Student: The target is large ribosomal subunit protein bL19 from Francisella tularensis subsp. tularensis.

Target sequence: MKNKFVELVEKSQLRTDLPEFNPGDSITVNLWIKEGDKQRIQAFKGFVLRKRNRGLHSAFTVRKMSSGMGVERTFQTHSPLIDSIIVEKRADVRRAKLYYMRGLTGRAARIKEKV

Starting minibinder: GLVLFYNKRKGILAVEIQVGDNYIPIAITQDRKLSAELIRAALEIDPNAHRQARIFENATFEDALRLAEELEQ

All structures and effects on binding here are computed, not measured.

Would swapping the binder's leucine 2 to isoleucine, alanine 53 to phenylalanine, isoleucine 55 to glycine and leucine 65 to glutamate be worthwhile?

Tutor: No, predicted binding declines. Phe53 reaches the target's Pro80, but Gly55 has no side chain to rest against its Trp32 and Gln39, and the binder's Phe5 leaves target Pro80 and Leu81. The lost packing may outweigh the gain.

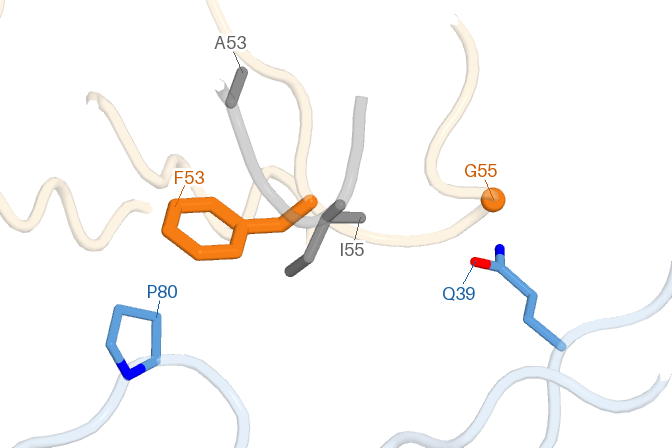
Isoleucine 55 to glycine and alanine 53 to phenylalanine, with the old binder overlaid on the new pose: old side chains gray, new orange, target Gln39 and Pro80 blue. Throughout, dashed lines are the polar contacts of just the one model drawn; the text counts only contacts that most of the models share.

Student: What's the verdict on phenylalanine 5 to leucine, glutamine 30 to tyrosine and alanine 42 to phenylalanine?

Tutor: Unfavorable: much weaker predicted binding, with no reliable placement on the target. Binder Phe5 previously lay against target Pro80 and Leu81, while the other two only grazed the surface. No single swap can be blamed.

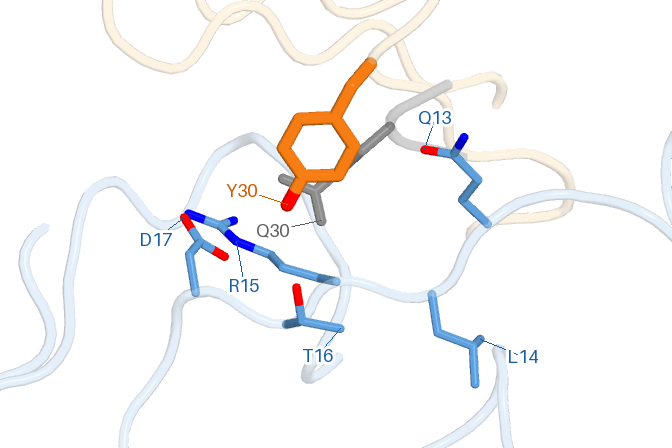
Glutamine 30 to tyrosine, with target Arg15, Thr16 and Asp17.

Student: Do leucine 2 to phenylalanine, isoleucine 26 to methionine and phenylalanine 56 to histidine leave binding intact?

Tutor: No, they impair modelled binding. His56 gains a hydrogen bond to target Gln39, and position 2 still meets target Phe5. Met26, however, only brushes that ring, where branched isoleucine may fit more snugly.

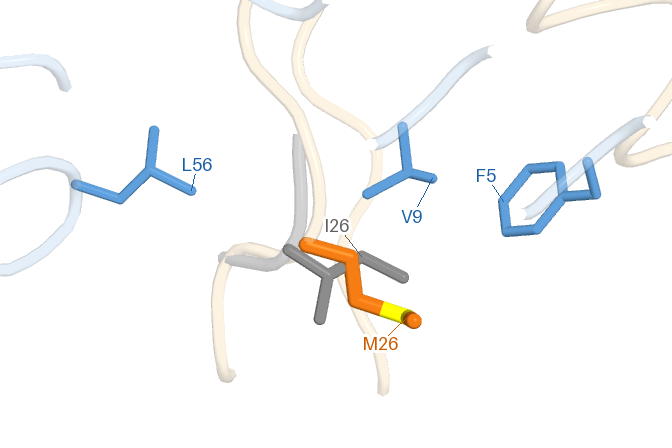
Isoleucine 26 to methionine, with target Phe5, Val9 and Leu56.

Student: Would isoleucine 28 to threonine, leucine 34 to threonine and isoleucine 55 to tyrosine be worth keeping?

Tutor: No, predicted binding falls sharply and the pose is uncertain. Ile28 covered target Leu56 and His78, and Leu34 met target Leu8 and Lys11. Small, polar threonines may replace that packing poorly, though Tyr55 could also contribute.

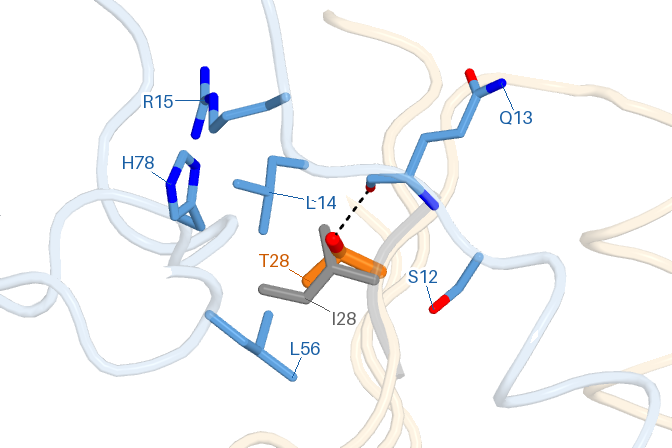
Isoleucine 28 to threonine, with target Gln13, Leu56 and His78.

Student: What's the verdict on phenylalanine 5 to isoleucine, isoleucine 28 to valine and asparagine 58 to proline?

Tutor: Favorable: stronger predicted binding, making this the running best. Ile5 retains target Pro80 and Leu81. Val28 loses target His78 but keeps Leu56 and the backbone hydrogen bond to Gln13, while Pro58 makes no lasting contact. The binder's Asn7 gains a hydrogen bond to target Asp83, and its Pro25 reaches target Gln76. Smaller, strand-friendly side chains may let the sheet settle better.

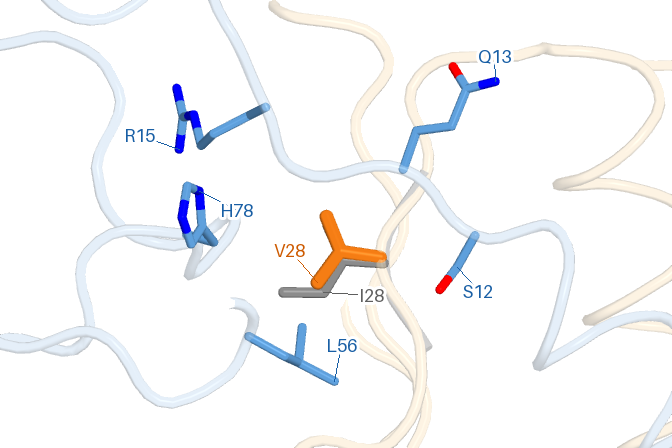
Isoleucine 28 to valine, with target Gln13, Leu56 and His78.

Student: From there, do isoleucine 5 to phenylalanine, arginine 9 to tyrosine and lysine 10 to arginine preserve binding?

Tutor: No, computed binding weakens. Tyr9 still meets target Trp32 but, being neutral, loses the salt bridge to target Asp83. Arg10 forms its own, yet Asn7's bond to that aspartate disappears. Restoring bulky phenylalanine may also cost something.

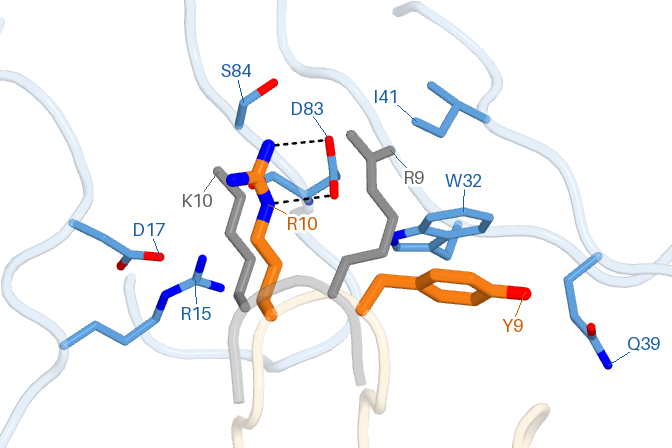
Lysine 10 to arginine and arginine 9 to tyrosine, with target Trp32 and Asp83.

Student: Would arginine 9 to aspartate, alanine 14 to serine, arginine 54 to isoleucine and isoleucine 55 to proline be worth adopting?

Tutor: No, predicted binding declines. Asp9 puts a negative charge beside target Asp83, probably turning attraction into repulsion. Positions 9 and 55 both lose target Trp32, and Ile54 only skims target Leu81, where arginine packed.

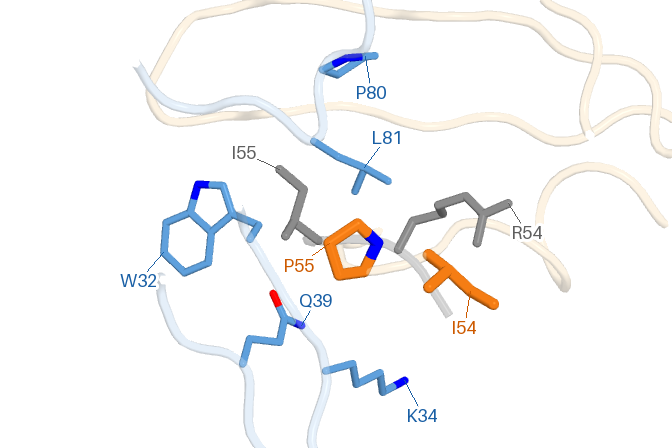
Isoleucine 55 to proline and arginine 54 to isoleucine, with target Trp32, Gln39 and Leu81.

Student: What's the verdict on arginine 9 to lysine, leucine 13 to alanine, isoleucine 55 to proline and leucine 65 to glutamate?

Tutor: Unfavorable: far weaker predicted binding. Lys9 preserves the salt bridge to target Asp83 but loses Trp32, and Asn7 no longer bonds to that aspartate. Neither leucine had much target contact, so replacing them might instead unsettle the binder's fold.

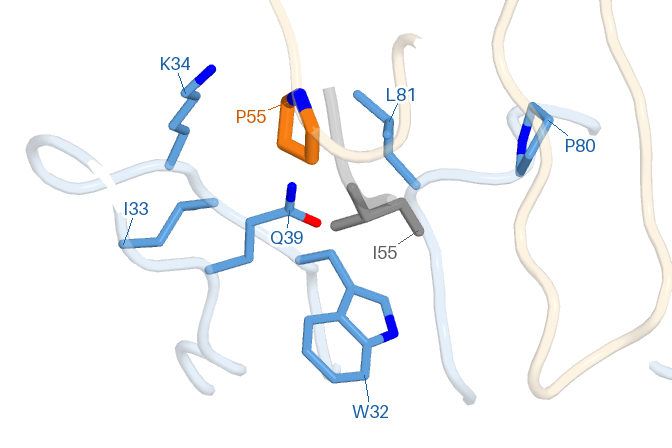
Isoleucine 55 to proline, with target Trp32, Ile33, Lys34 and Leu81.

Student: Do arginine 54 to glutamate, isoleucine 55 to proline and phenylalanine 56 to glycine leave binding intact?

Tutor: No, modelled binding suffers. Pro55 adds target Ile33 and Lys34, but its neighbors lose their backbone bonds to target Gln39 and their packing against Leu81 and Trp32. Those losses plausibly dominate.

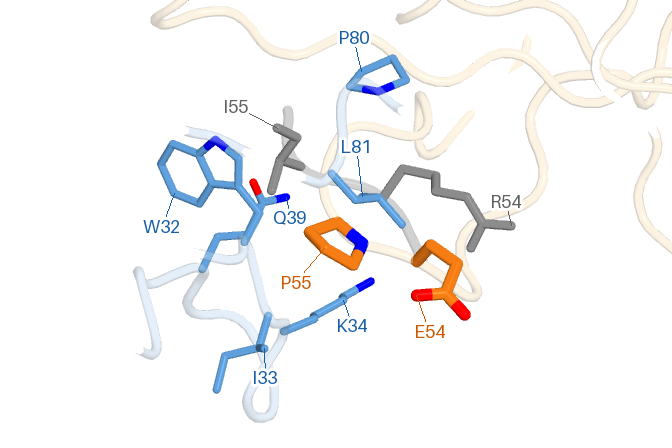
Isoleucine 55 to proline and arginine 54 to glutamate, with target Lys34, Gln39 and Leu81.

Student: Would asparagine 7 to tyrosine, phenylalanine 56 to isoleucine and glutamate 57 to tyrosine be worth keeping?

Tutor: No, predicted binding drops steeply, leaving no dependable pose. Asn7 hydrogen-bonded to the target's Asp83 and Pro80 backbone. Tyrosine may be too large for that role, though its effect is mixed with the other swaps.

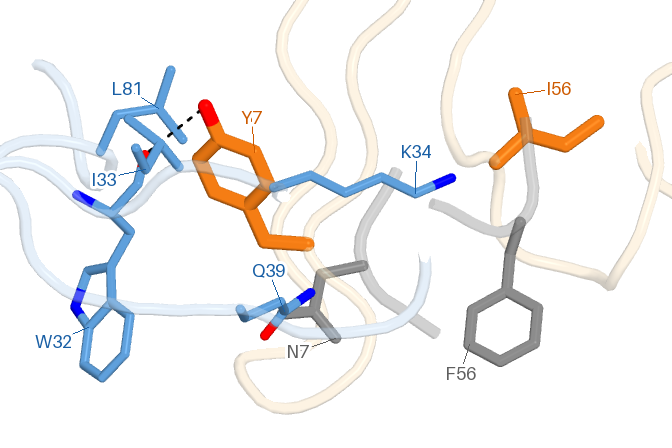
Asparagine 7 to tyrosine and phenylalanine 56 to isoleucine, old binder overlaid on the new pose, with target Trp32, Gln39 and Leu81.

Student: What's the verdict on alanine 14 to glycine, valine 19 to glutamate, isoleucine 55 to proline and phenylalanine 61 to tyrosine?

Tutor: Favorable: computed binding strengthens, and this becomes the running best. Pro55 keeps target Trp32, Gln39 and Leu81 and adds Ile33 and Lys34. Gly14 largely gives up target Pro80, Asn7 loses target Asp83, and Glu19 and Tyr61 make no stable contact. Proline's rigid ring may shape the loop usefully, but it also appears in losing designs, so it cannot take sole credit.

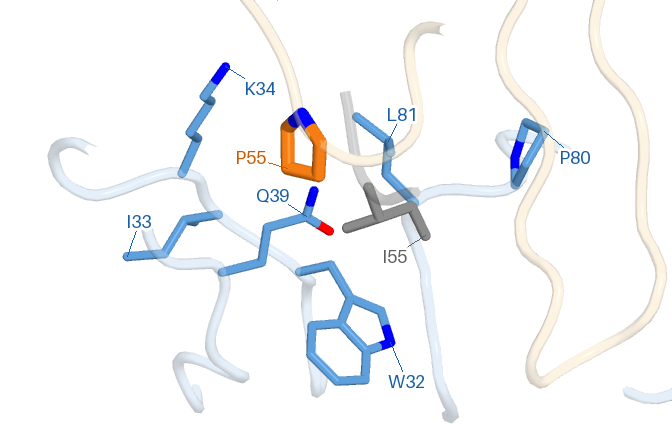
Isoleucine 55 to proline, with target Trp32, Ile33, Lys34, Gln39 and Leu81.

Student: Do lysine 8 to proline, alanine 53 to arginine and glutamate 57 to glycine preserve binding?

Tutor: No, they impair predicted binding. None of these loop positions grips the target before or after. Val28 loses target Leu14, but other contacts form, so the contacts offer no clear explanation.

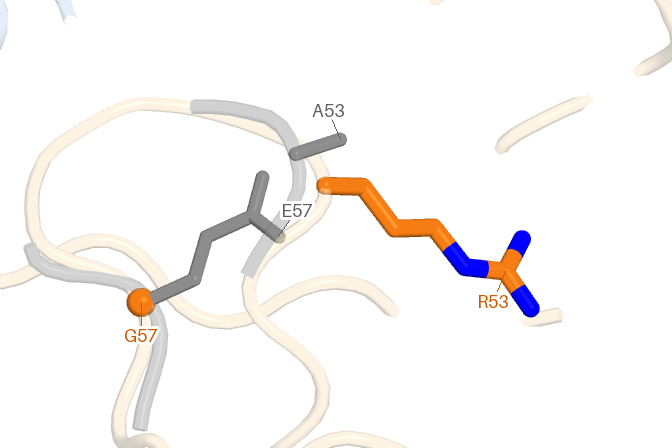
Alanine 53 to arginine and glutamate 57 to glycine, with no target residue near enough to draw.

Student: Would glycine 1 to glutamate, lysine 10 to arginine, alanine 53 to tryptophan and phenylalanine 56 to glycine be worth adopting?

Tutor: Probably not; predicted binding seems to decline. Arg10 adds a salt bridge to target Asp83, and Trp53 spreads over the patch around target Trp32. However, Gly56 loses contact and Pro55 gives up target Ile33, Lys34 and Leu81, so tryptophan may merely displace existing packing.

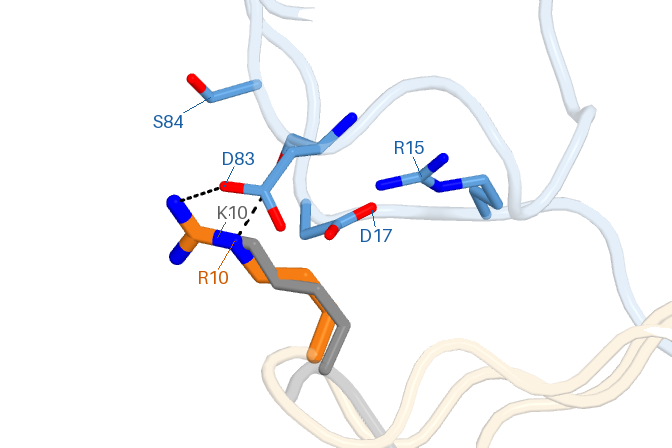
Lysine 10 to arginine, with target Arg15, Asp17 and Asp83.

Student: What's the verdict on serine 35 to alanine, alanine 53 to arginine and phenylalanine 56 to leucine?

Tutor: Favorable: stronger modelled binding, giving a new running best. Phe56 lay against target Trp32 and Gln39; Leu56 meets Trp32 and Leu81, with a backbone hydrogen bond to Gln39. Arg9 adds packing against target Ile41 and Asp83, and Asn7 regains its bond to that aspartate. Leucine may fit this hydrophobic patch better, although Ala35, without touching the target, could help by stabilizing its helix.

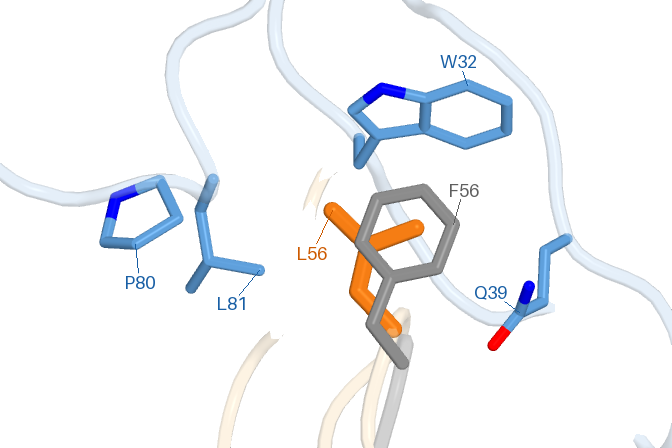
Phenylalanine 56 to leucine, with target Trp32, Gln39 and Leu81.

Student: Do leucine 34 to glutamate, leucine 38 to isoleucine, alanine 41 to glutamate and leucine 56 to glycine leave binding intact?

Tutor: No, predicted binding is severely impaired, and no trustworthy pose emerges. The first three positions faced the target helix at Phe5, Leu8, Val9 and Lys11. Burying glutamates against that mostly oily surface is probably costly, and Gly56 removes another packing side chain.

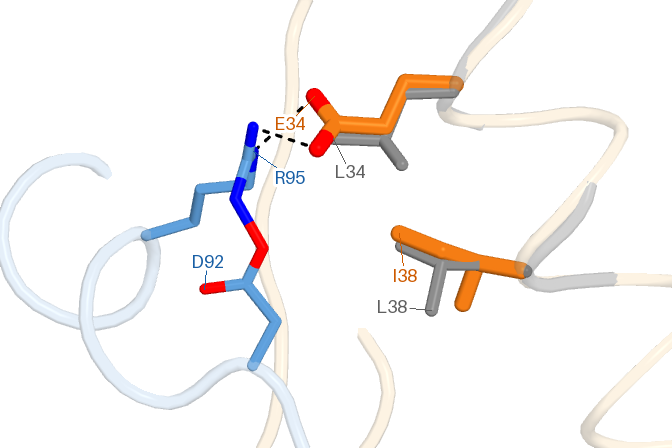
Leucine 34 to glutamate and leucine 38 to isoleucine, old binder overlaid on the new pose, with target Asp92 and Arg95.

Student: Would isoleucine 12 to phenylalanine, glutamine 30 to tyrosine, glutamate 37 to glutamine and glutamine 52 to tyrosine be worth keeping?

Tutor: No, computed binding declines greatly. Tyr30 adds hydrogen bonds to target Gln13 and Asp17, and Phe12 retains target Arg15 and Pro80. Yet Asn7 loses its hold on target Pro80 and Asp83, perhaps because the added bulk shifts the sheet.

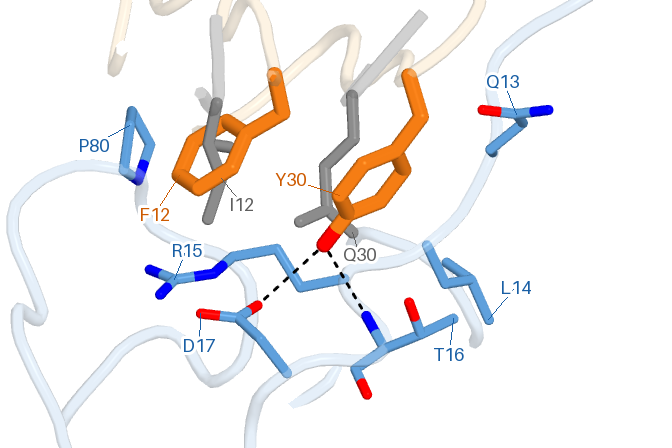
Glutamine 30 to tyrosine and isoleucine 12 to phenylalanine, with target Gln13, Arg15, Asp17 and Pro80.

Student: What's the verdict on asparagine 7 to phenylalanine, arginine 9 to aspartate and glutamine 30 to lysine?

Tutor: Unfavorable: far weaker predicted binding, with the placement unresolved. Asn7 and Arg9 both engaged target Asp83; phenylalanine's ring cannot supply that hydrogen bond, and aspartate should repel. Lys30 may likewise be repelled by target Arg15, where glutamine rested.

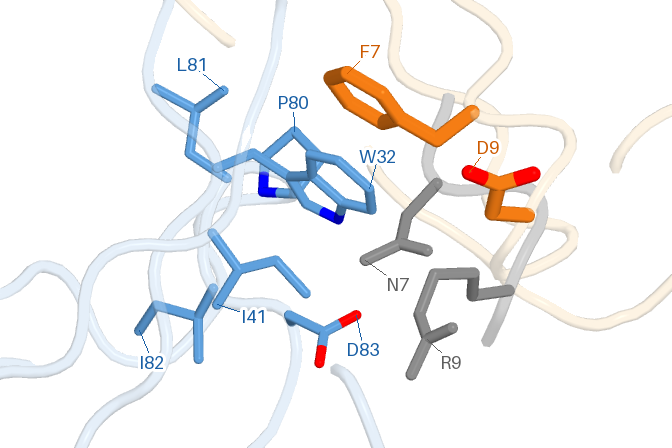
Asparagine 7 to phenylalanine and arginine 9 to aspartate, with target Trp32, Pro80 and Asp83.

Student: Which design is best overall?

Tutor: The one that adds Ala35, Arg53 and Leu56 to the inherited Ile5, Val28, Pro58, Gly14, Glu19, Pro55 and Tyr61. It is predicted to bind far better than the start, with a confidently modelled interface.

Final sequence: GLVLIYNKRKGILGVEIQEGDNYIPIAVTQDRKLAAELIRAALEIDPNAHRQRRPLEPATYEDALRLAEELEQ

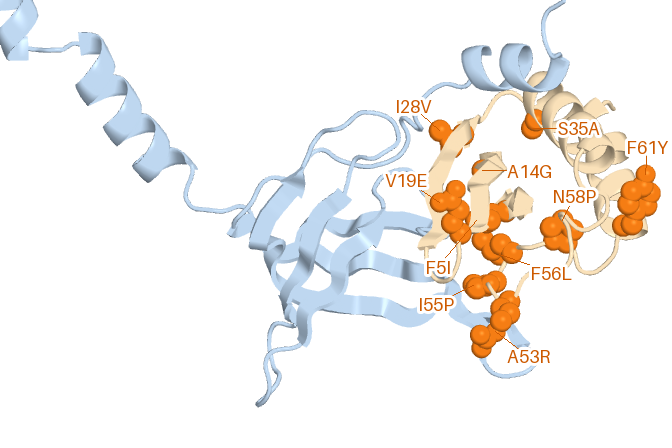
The final complex, target pale blue and binder pale orange, with side chains that differ from the start as orange spheres.

Student: What does this target want from a binder?

Tutor: The predictions favor hydrophobic cover for the target's Phe5, Leu8 and Val9, supplied by binder Leu2, Ile26, Ala27, Leu34, Leu38, Ala41 and Ile45. Along the binder's strands they favor modest branched side chains: Ile5 and Ile12 at target Pro80, and Val28 against target Leu56 while pairing its backbone with target Gln13.

Target Asp83 is best served by a compact hydrogen bonder at binder position 7 and arginine at 9, which offers both positive charge and packing against target Trp32. Binder Pro55 and Leu56 give nonpolar cover to target Trp32 and Leu81.

Because the swaps come in groups, each preference is an inference. Still, the predictions argue against aromatics at binder position 7, negative charge at 9, polar replacements at 28, 34 and 41, and glycine at 55 or 56. They also discourage adding bulk that wins new contacts at the expense of established ones.